Interviewer: A methionine sits amid the acidic residues of one helix on our target, a HicB family antitoxin of a type II toxin-antitoxin system from the PVC group.

The target sequence: MKTLFDYQVACRRDDNGSFAAYAPALTGCHAIGETPEAAQSELHHVFDMIVEEYREQGKPLPADDDLPPARSG

The starting antibody Fv, numbered sequentially along each chain: VH: EVQLVESGGSVVQPGRALRLSCAASGITFSSRPLYWVRQAPGKGLEWLGYINPRNGYTYYADSVKGRFTISRDNSKNTLYLQMNSLRIEDTAVYYCAKIPFPAVAGENSKNVWGQGTTVTVSS VL: QSVLTQPRSVSGSPGQSVTISCTGTSSDVEYLDYVSWYQQHPGKAPKFMIYDVSKRRSGVPDRFSGSKSGNTASLIISGLQAEDEADYYCSSQGPGMIYVFGGGTQLTVL

Structure prediction before any mutation:
């Protein structure tokens, strides 16, 4: 029973001035917002959807990797 | 068997409102996210949004944000789409669907669509 | 316009091969790492055919294959048959979007 608090989360500014929040250990777990706080709030909702998909498929959630992702522009 | 049945489509004038329903059976509705997708005549599929079944949070495509509202009633196993300020461009067949989340899609992912309900916006 | 761009139509003769492309609008190819493909015959619900770029669902003939290169995913249909005449959609996530379909490609079999 993992929550988003069990994962490392990153947030950064996009090219267009909006903010991206993401959990690198979970493919597709990312969200955009006009502020860092809005992006992180949206990320919780995306995380919930990902959790449901794993549950529906009978798969365990991936473990959080402690390695920060290399981010290219 | 999982079944989704949409209803409420009709012919309406621009600027009016309409509410669509999606009755679900054969699934545990309270734990399953369902999506609204539409398809205009002769056009492609357009994902419109969903409501989180656990906390009620909603997410909308930009094309309908501010005009459409998704809600659910777990006691009736029913998903709703409230459409306000309808435009001619909203003319489409409207589906509710359970489709795979792209990043996690796999062999056991569900792909279940209703038959659709038709909304025609014209004067 | 969708952030996933597909050709409007493609055509081929029975026995030939066709390719349907699905191109992202950004150079960020991560969204194409989990592209799925749907087939929709007229009046029918879309059928979930391929996931994770190249993996076929059970029951999908092996003449359907998927690949990607750069910011373009491709659905390749070899040994084209009359029943392959349908609309085809790629799907994935996009920038700021949980879910997006490509614009769709109408395949005609001559």
């Amino acid at each position: 029973m993992k929550t988003l608090f069990d994962y490392q989360v990153a947030c950064r500014r996009d090219d267009n001035g909006s903010f991206a929040a993401y959990a690198p250990a979970l493919t597709g777990c990312h969200a955009i917002g006009e502020t860092p706080e809005a992006a992180q709030s949206e990320l919780h909702h995306v995380f919930d959807m990902i959790v449901e998909e794993y549950r529906e498929q009978g798969k365990p959630l991936p473990a959080d990797d402690d390695l920060p992702p290399a981010r290219s522009g | 068997e999982v079944q989704l049945v949409e209803s409420g489509g009709s012919v309406v004038q621009p600027g009016r409102a309409l509410r669509l329903s999606c009755a679900a059976s054969g699934i545990t509705f309270s734990s399953r996210p369902l999506y609204w997708v539409r398809q205009a005549p002769g056009k492609g599929l357009e994902w419109l949004g969903y409501i989180n079944p656990r906390n009620g949070y909603t997410y909308y495509a930009d094309s309908v944000k501010g005009r459409f509202t998704i809600s659910r009633d777990n006691s009736k196993n029913t998903l709703y789409l409230q459409m306000n300020s309808l435009r001619i461009e909203d003319t489409a067949v409207y589906y509710c669907a359970k489709i795979p989340f792209p990043a996690v899609a796999g062999e056991n992912s569900k792909n279940v669509w209703g038959q659709g309900t038709t909304v025609t916006v014209s004067s | 316009q969708s952030v996933l761009t597909q050709p409007r139509s493609v055509s081929g003769s029975p026995g030939q091969s066709v390719t349907i492309s699905c191109t992202g609008t950004s150079s960020d190819v991560e969204y194409l790492d989990y592209v799925s493909w749907y087939q929709q015959h007229p009046g029918k619900a879309p059928k979930f055919m391929i996931y994770d770029v190249s993996k076929r669902r059970s029951g999908v003939p092996d003449r359907f294959s998927g690949s990607k290169s750069g910011n373009t995913a491709s659905l390749i249909i070899s040994g084209l048959q009359a029943e392959d005449e349908a609309d085809y959609y790629c799907s994935s996530q996009g920038p700021g979007m949980i879910y997006v379909f490509g614009g769709g490609t109408q395949l005609t079999v001559l």

How does it sit?

Designer: Heavy-chain Tyr35, Tyr50 and Phe101 surround that methionine, target Met49, while heavy-chain Arg32 and Lys98 pair with acids nearby. Every structure and binding effect here is computed, not measured.

Interviewer: Would heavy-chain Y35W+Y57L+V104F hurt the binder's grip?

Designer: No, predicted binding holds steady, so the start remains the running best. The pose shifts, and Phe104 reaches target Lys59. But Trp35 leaves target Met49, and Leu57 loses the tyrosine's contacts with target Glu42 and His45. Gains and losses may cancel.

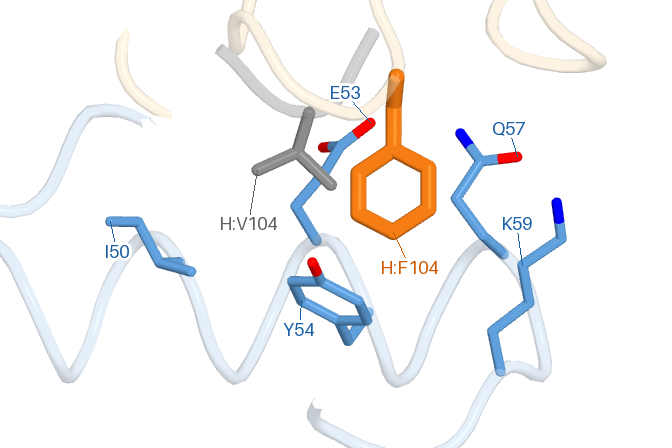
Heavy-chain V104F near target Glu53, Tyr54, Gln57 and Lys59, with the old side chain gray, the new orange and the target blue. The close-ups each come from a single predicted structure, whose polar contacts are dashed; the text goes by what most predictions agree on, which may be fewer bonds.

Interviewer: How would heavy-chain P100H+S109T with light-chain Q93H change engagement?

Designer: It weakens predicted engagement. Heavy-chain Ser109 had hydrogen-bonded to target Glu53 and Gln57, and light-chain Gln93 to the target's Gly28 backbone. The variant has no reliable pose, so its contacts can't explain the loss.

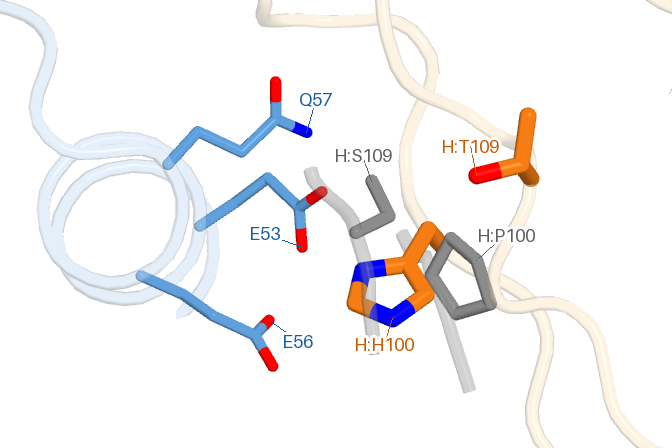
Heavy-chain P100H+S109T near target Glu53, Glu56 and Gln57.

Interviewer: Is binding diminished with light-chain G96Y?

Designer: No, it is predicted to be about the same. Glycine grazes target Ile32, whereas tyrosine rests against Ile32 and Gly33. The added contact brings no evident gain, and glycine stays.

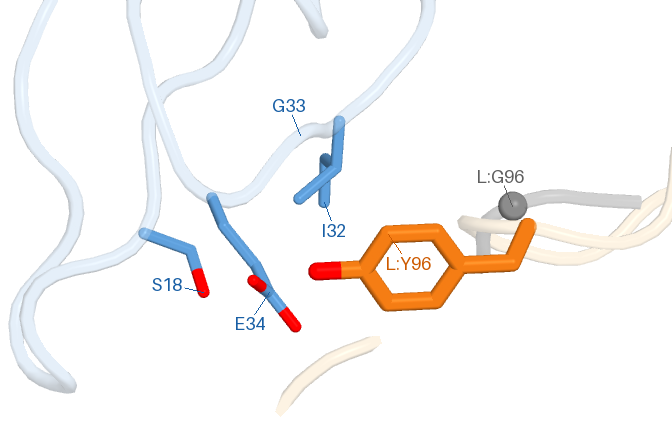
Light-chain G96Y near target Ile32 and Gly33, with the old binder overlaid on the new pose.

Interviewer: Does heavy-chain A105V with light-chain D33E represent an improvement?

Designer: Yes, a predicted improvement, and the new running best. Val105 only brushes target Gln57, as alanine did, and the longer Glu33 just reaches target Arg71. Elsewhere, heavy-chain Ser31 gains a hydrogen bond to target Glu52, and heavy-chain Arg32 replaces Lys98 in pairing with target Glu53. The benefit may be indirect, and neither edit can claim it alone.

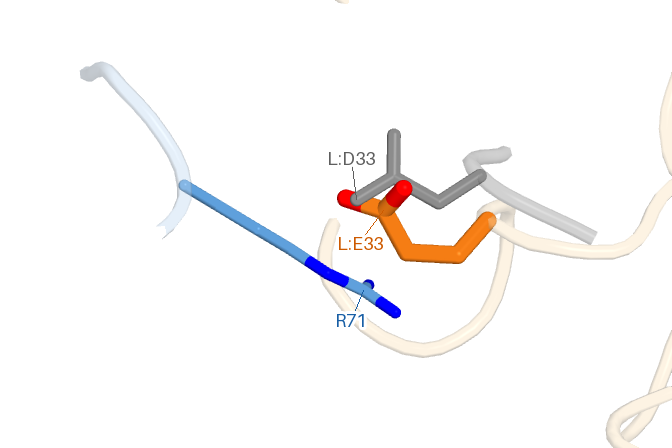
Light-chain D33E near target Arg71, with the old binder overlaid on the new pose.

Interviewer: Any binding benefit from light-chain Y31F+Q93M?

Designer: None, it's a large predicted liability. Tyr31 had lain against target His30 and Ile32, with Gln93 lightly touching nearby. Both edits remove polar groups, but without a dependable pose the cause stays open.

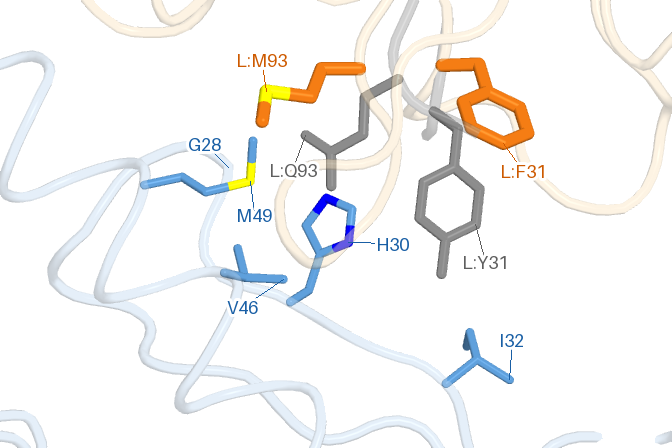
Light-chain Y31F+Q93M near target Gly28, His30 and Ile32, with the variant overlaid on the earlier pose.

Interviewer: Would light-chain M97A hurt the grip?

Designer: No, it should improve it, by prediction, and becomes the running best. Methionine pressed against target His45 and Val46, while alanine just skims those and Met49. I infer that the long side chain crowds the helix.

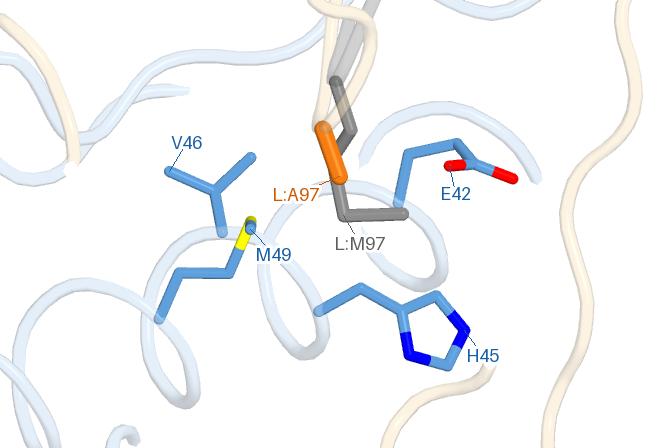
Light-chain M97A near target His45, Val46 and Met49.

Interviewer: How would heavy-chain Y57Q with light-chain Y34L change engagement?

Designer: Modelled engagement weakens. Gln57 keeps contact with target His45 and adds a hydrogen bond, while Leu34 trades target Thr27 for Arg71. Heavy-chain Arg54 also nears target Arg55. That repulsion, or losing the aromatic rings, may outweigh the new bond.

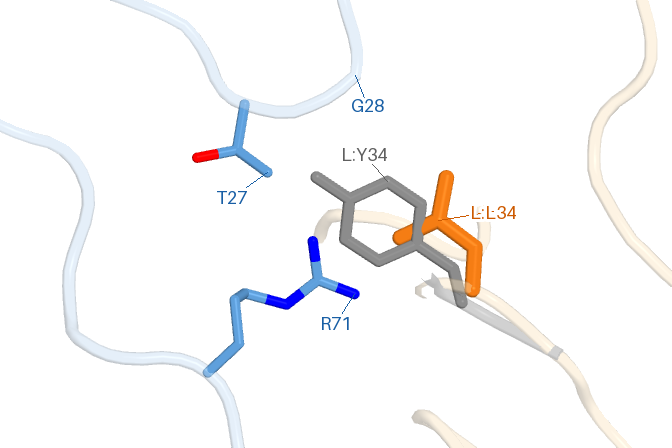
Light-chain Y34L near target Thr27, Gly28 and Arg71.

Interviewer: Is binding diminished with heavy-chain R32G+P33L+G106A?

Designer: Yes, predicted binding falls sharply. Arg32 had formed salt bridges with target Glu52, Glu53 and Glu56, which glycine cannot replace. Leu33 keeps target Met49 but loses Glu52, and Ala106 settles against target Gln57. The lost charge is my main suspect, though it isn't isolated.

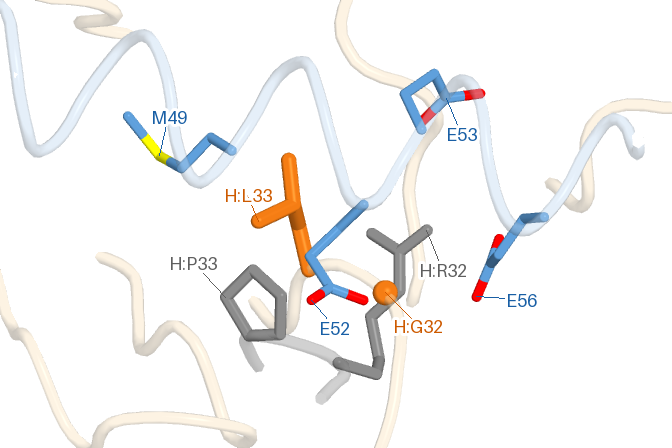
Heavy-chain R32G+P33L near target Met49, Glu52, Glu53 and Glu56.

Interviewer: Does heavy-chain V105A with light-chain Q93L represent an improvement?

Designer: No, a predicted regression. Leucine cannot make glutamine's hydrogen bond to the target's Gly28 backbone and finds no stable substitute. Position 105 stays at the fringe of target Gln57. Either edit could be responsible.

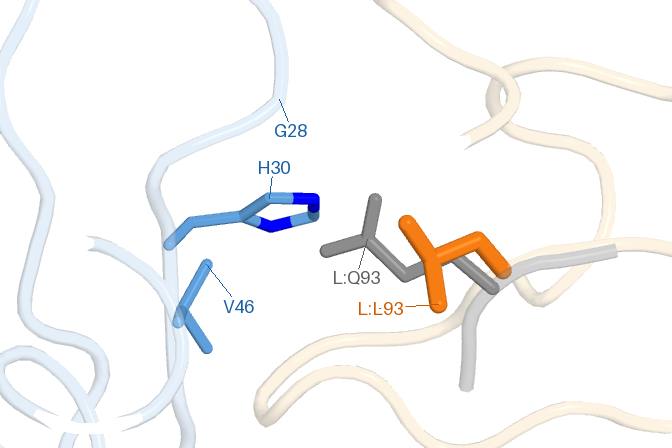
Light-chain Q93L near target Gly28, His30 and Val46.

Interviewer: Any benefit from light-chain V53S+S54K+Q93A?

Designer: No benefit and no harm is predicted, so the running best stands. Positions 53 and 54 have no lasting target contact before or after. Ala93 also gives up the bond to target Gly28, which suggests that bond is dispensable.

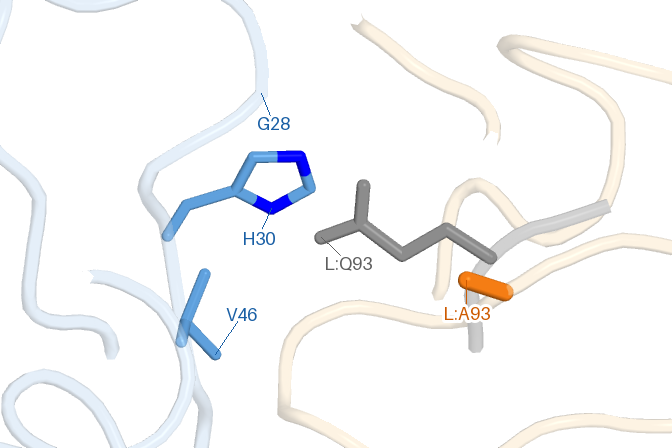
Light-chain Q93A near target Gly28, His30 and Val46.

Interviewer: Would light-chain G96Y hurt the grip now that light-chain Ala97 is in place?

Designer: No, computed binding holds steady again. Tyrosine covers target Ile32 and Gly33, but light-chain Pro95 loses its contact with Ile32. One contact seems to replace another, and glycine stays.

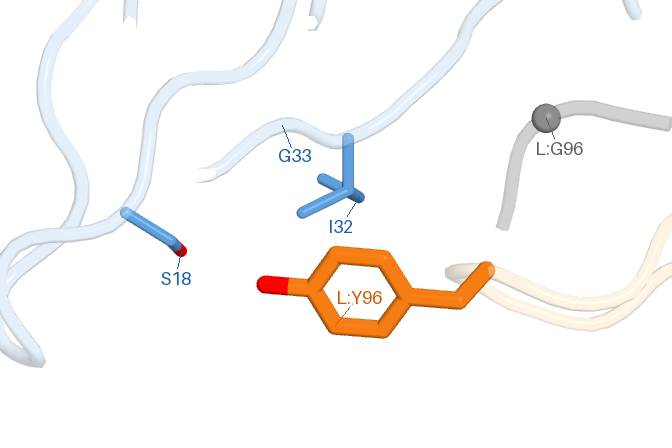
Light-chain G96Y near target Ser18, Ile32 and Gly33, with the old binder overlaid on the new pose.

Interviewer: How would heavy-chain P100I change engagement?

Designer: It weakens predicted engagement. Isoleucine leans on target Glu53, which proline hardly reached. A greasy group may suit that acid poorly, or the loop may need proline's rigidity.

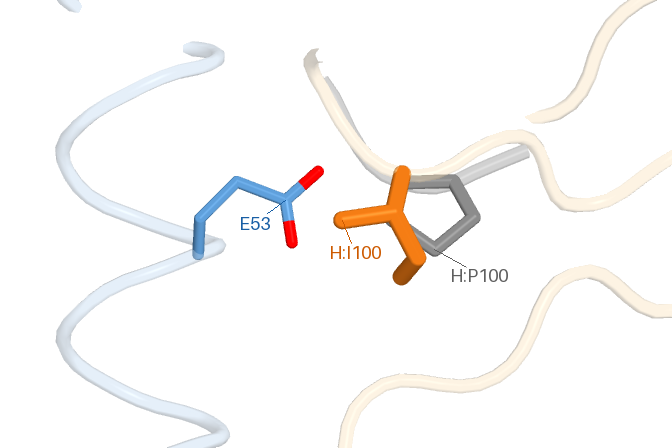
Heavy-chain P100I beside target Glu53.

Interviewer: Is binding diminished with heavy-chain V104I+V105A and light-chain A97M?

Designer: Yes, greatly, in the prediction. Ile104 adds contact with target Ile50, Ala105 still skims target Gln57, and Met97 again presses on the helix. Heavy-chain Ser31 loses its bond to target Glu52, and heavy-chain Arg32 its bridge to Glu53. Restoring methionine undoes an isolated gain, so it probably contributes.

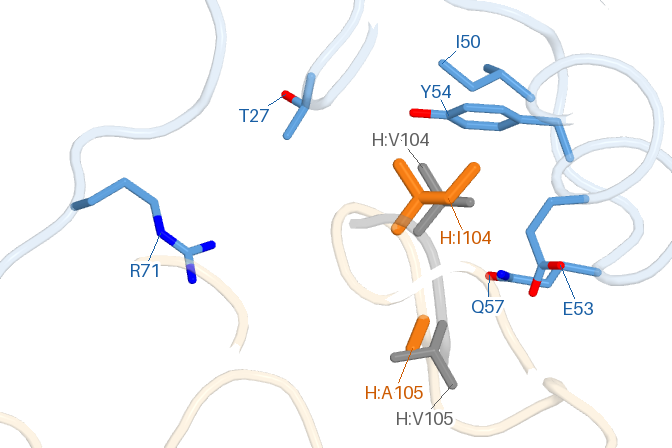
Heavy-chain V104I+V105A near target Ile50, Glu53, Tyr54 and Gln57.

Interviewer: Does heavy-chain S30R with light-chain Y34F+Q93W represent an improvement?

Designer: Yes, a predicted improvement, making it the running best. Trp93 exchanges the bond to target Gly28 for packing against Met49, a natural partner for a broad ring. Phe34 eases off target Thr27, and position 30 still makes no stable contact. Backbone hydrogen bonds appear from light-chain Gly96 to target His30 and from heavy-chain Ala103 to target Tyr54. Tryptophan plausibly helps, but the edits share the credit.

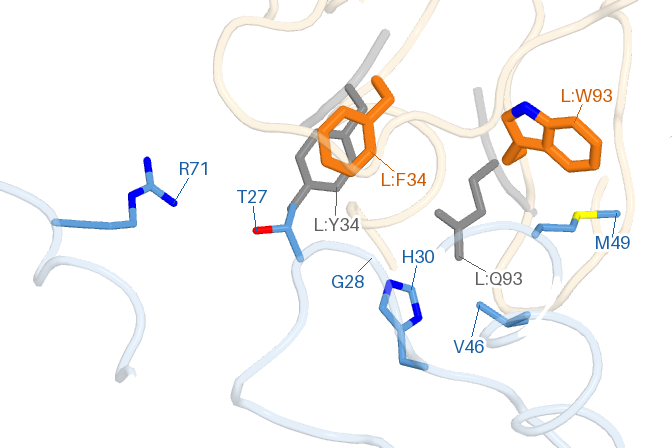
Light-chain Y34F+Q93W near target Thr27, Gly28 and Met49.

Interviewer: Any benefit from heavy-chain P33F?

Designer: None, it's a predicted liability. Proline sat against target Glu52, whereas phenylalanine meets Asp48 and Met49. The pose shifts, and heavy-chain Arg32 loses its bridge to target Glu53. The ring probably demands too much room.

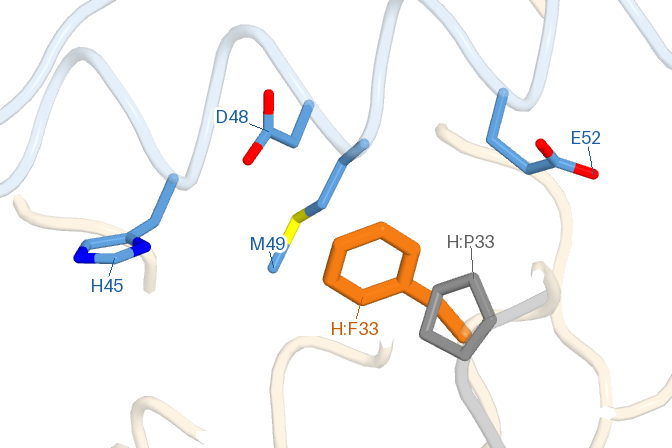
Heavy-chain P33F near target Asp48, Met49 and Glu52.

Interviewer: Which design comes out best overall?

Designer: The one carrying heavy-chain S30R+A105V and light-chain D33E+Y34F+Q93W+M97A. It is predicted to bind far better than the start, with a confidently modelled interface.

Its sequence: VH: EVQLVESGGSVVQPGRALRLSCAASGITFRSRPLYWVRQAPGKGLEWLGYINPRNGYTYYADSVKGRFTISRDNSKNTLYLQMNSLRIEDTAVYYCAKIPFPAVVGENSKNVWGQGTTVTVSS VL: QSVLTQPRSVSGSPGQSVTISCTGTSSDVEYLEFVSWYQQHPGKAPKFMIYDVSKRRSGVPDRFSGSKSGNTASLIISGLQAEDEADYYCSSWGPGAIYVFGGGTQLTVL

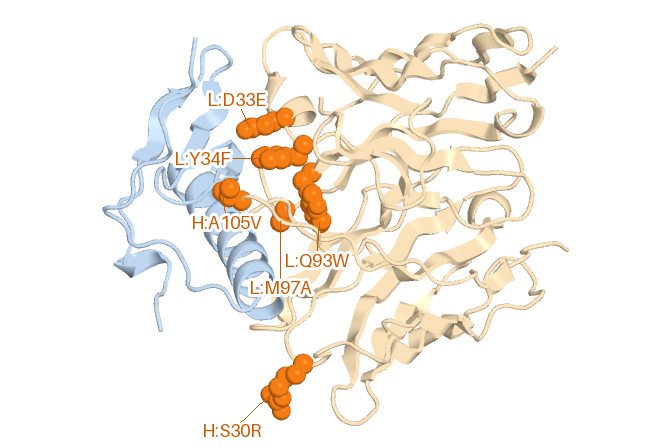
The final complex, with the target pale blue, the binder pale orange and side chains that differ from the start as orange spheres.

Interviewer: What does this target want from a binder?

Designer: The predictions favor aromatic rings around target Met49, from heavy-chain Tyr35, Tyr50 and Phe101 and light-chain Trp93. They favor positive charge facing target Glu52, Glu53 and Glu56, chiefly heavy-chain Arg32, supported by Lys98. Heavy-chain Ser31 and Asn52 supply hydrogen bonds to target Glu52 and Asp48, while heavy-chain Ala103 and Val104 fit compactly around target Glu53 and Tyr54.

They also favor a small residue at light-chain 97 and prolines at heavy-chain 33 and 100. Avoid bulk at those positions, and avoid stripping charge from beside the acidic patch. Extra contact alone, as with tyrosine at light-chain 96, need not improve predicted binding.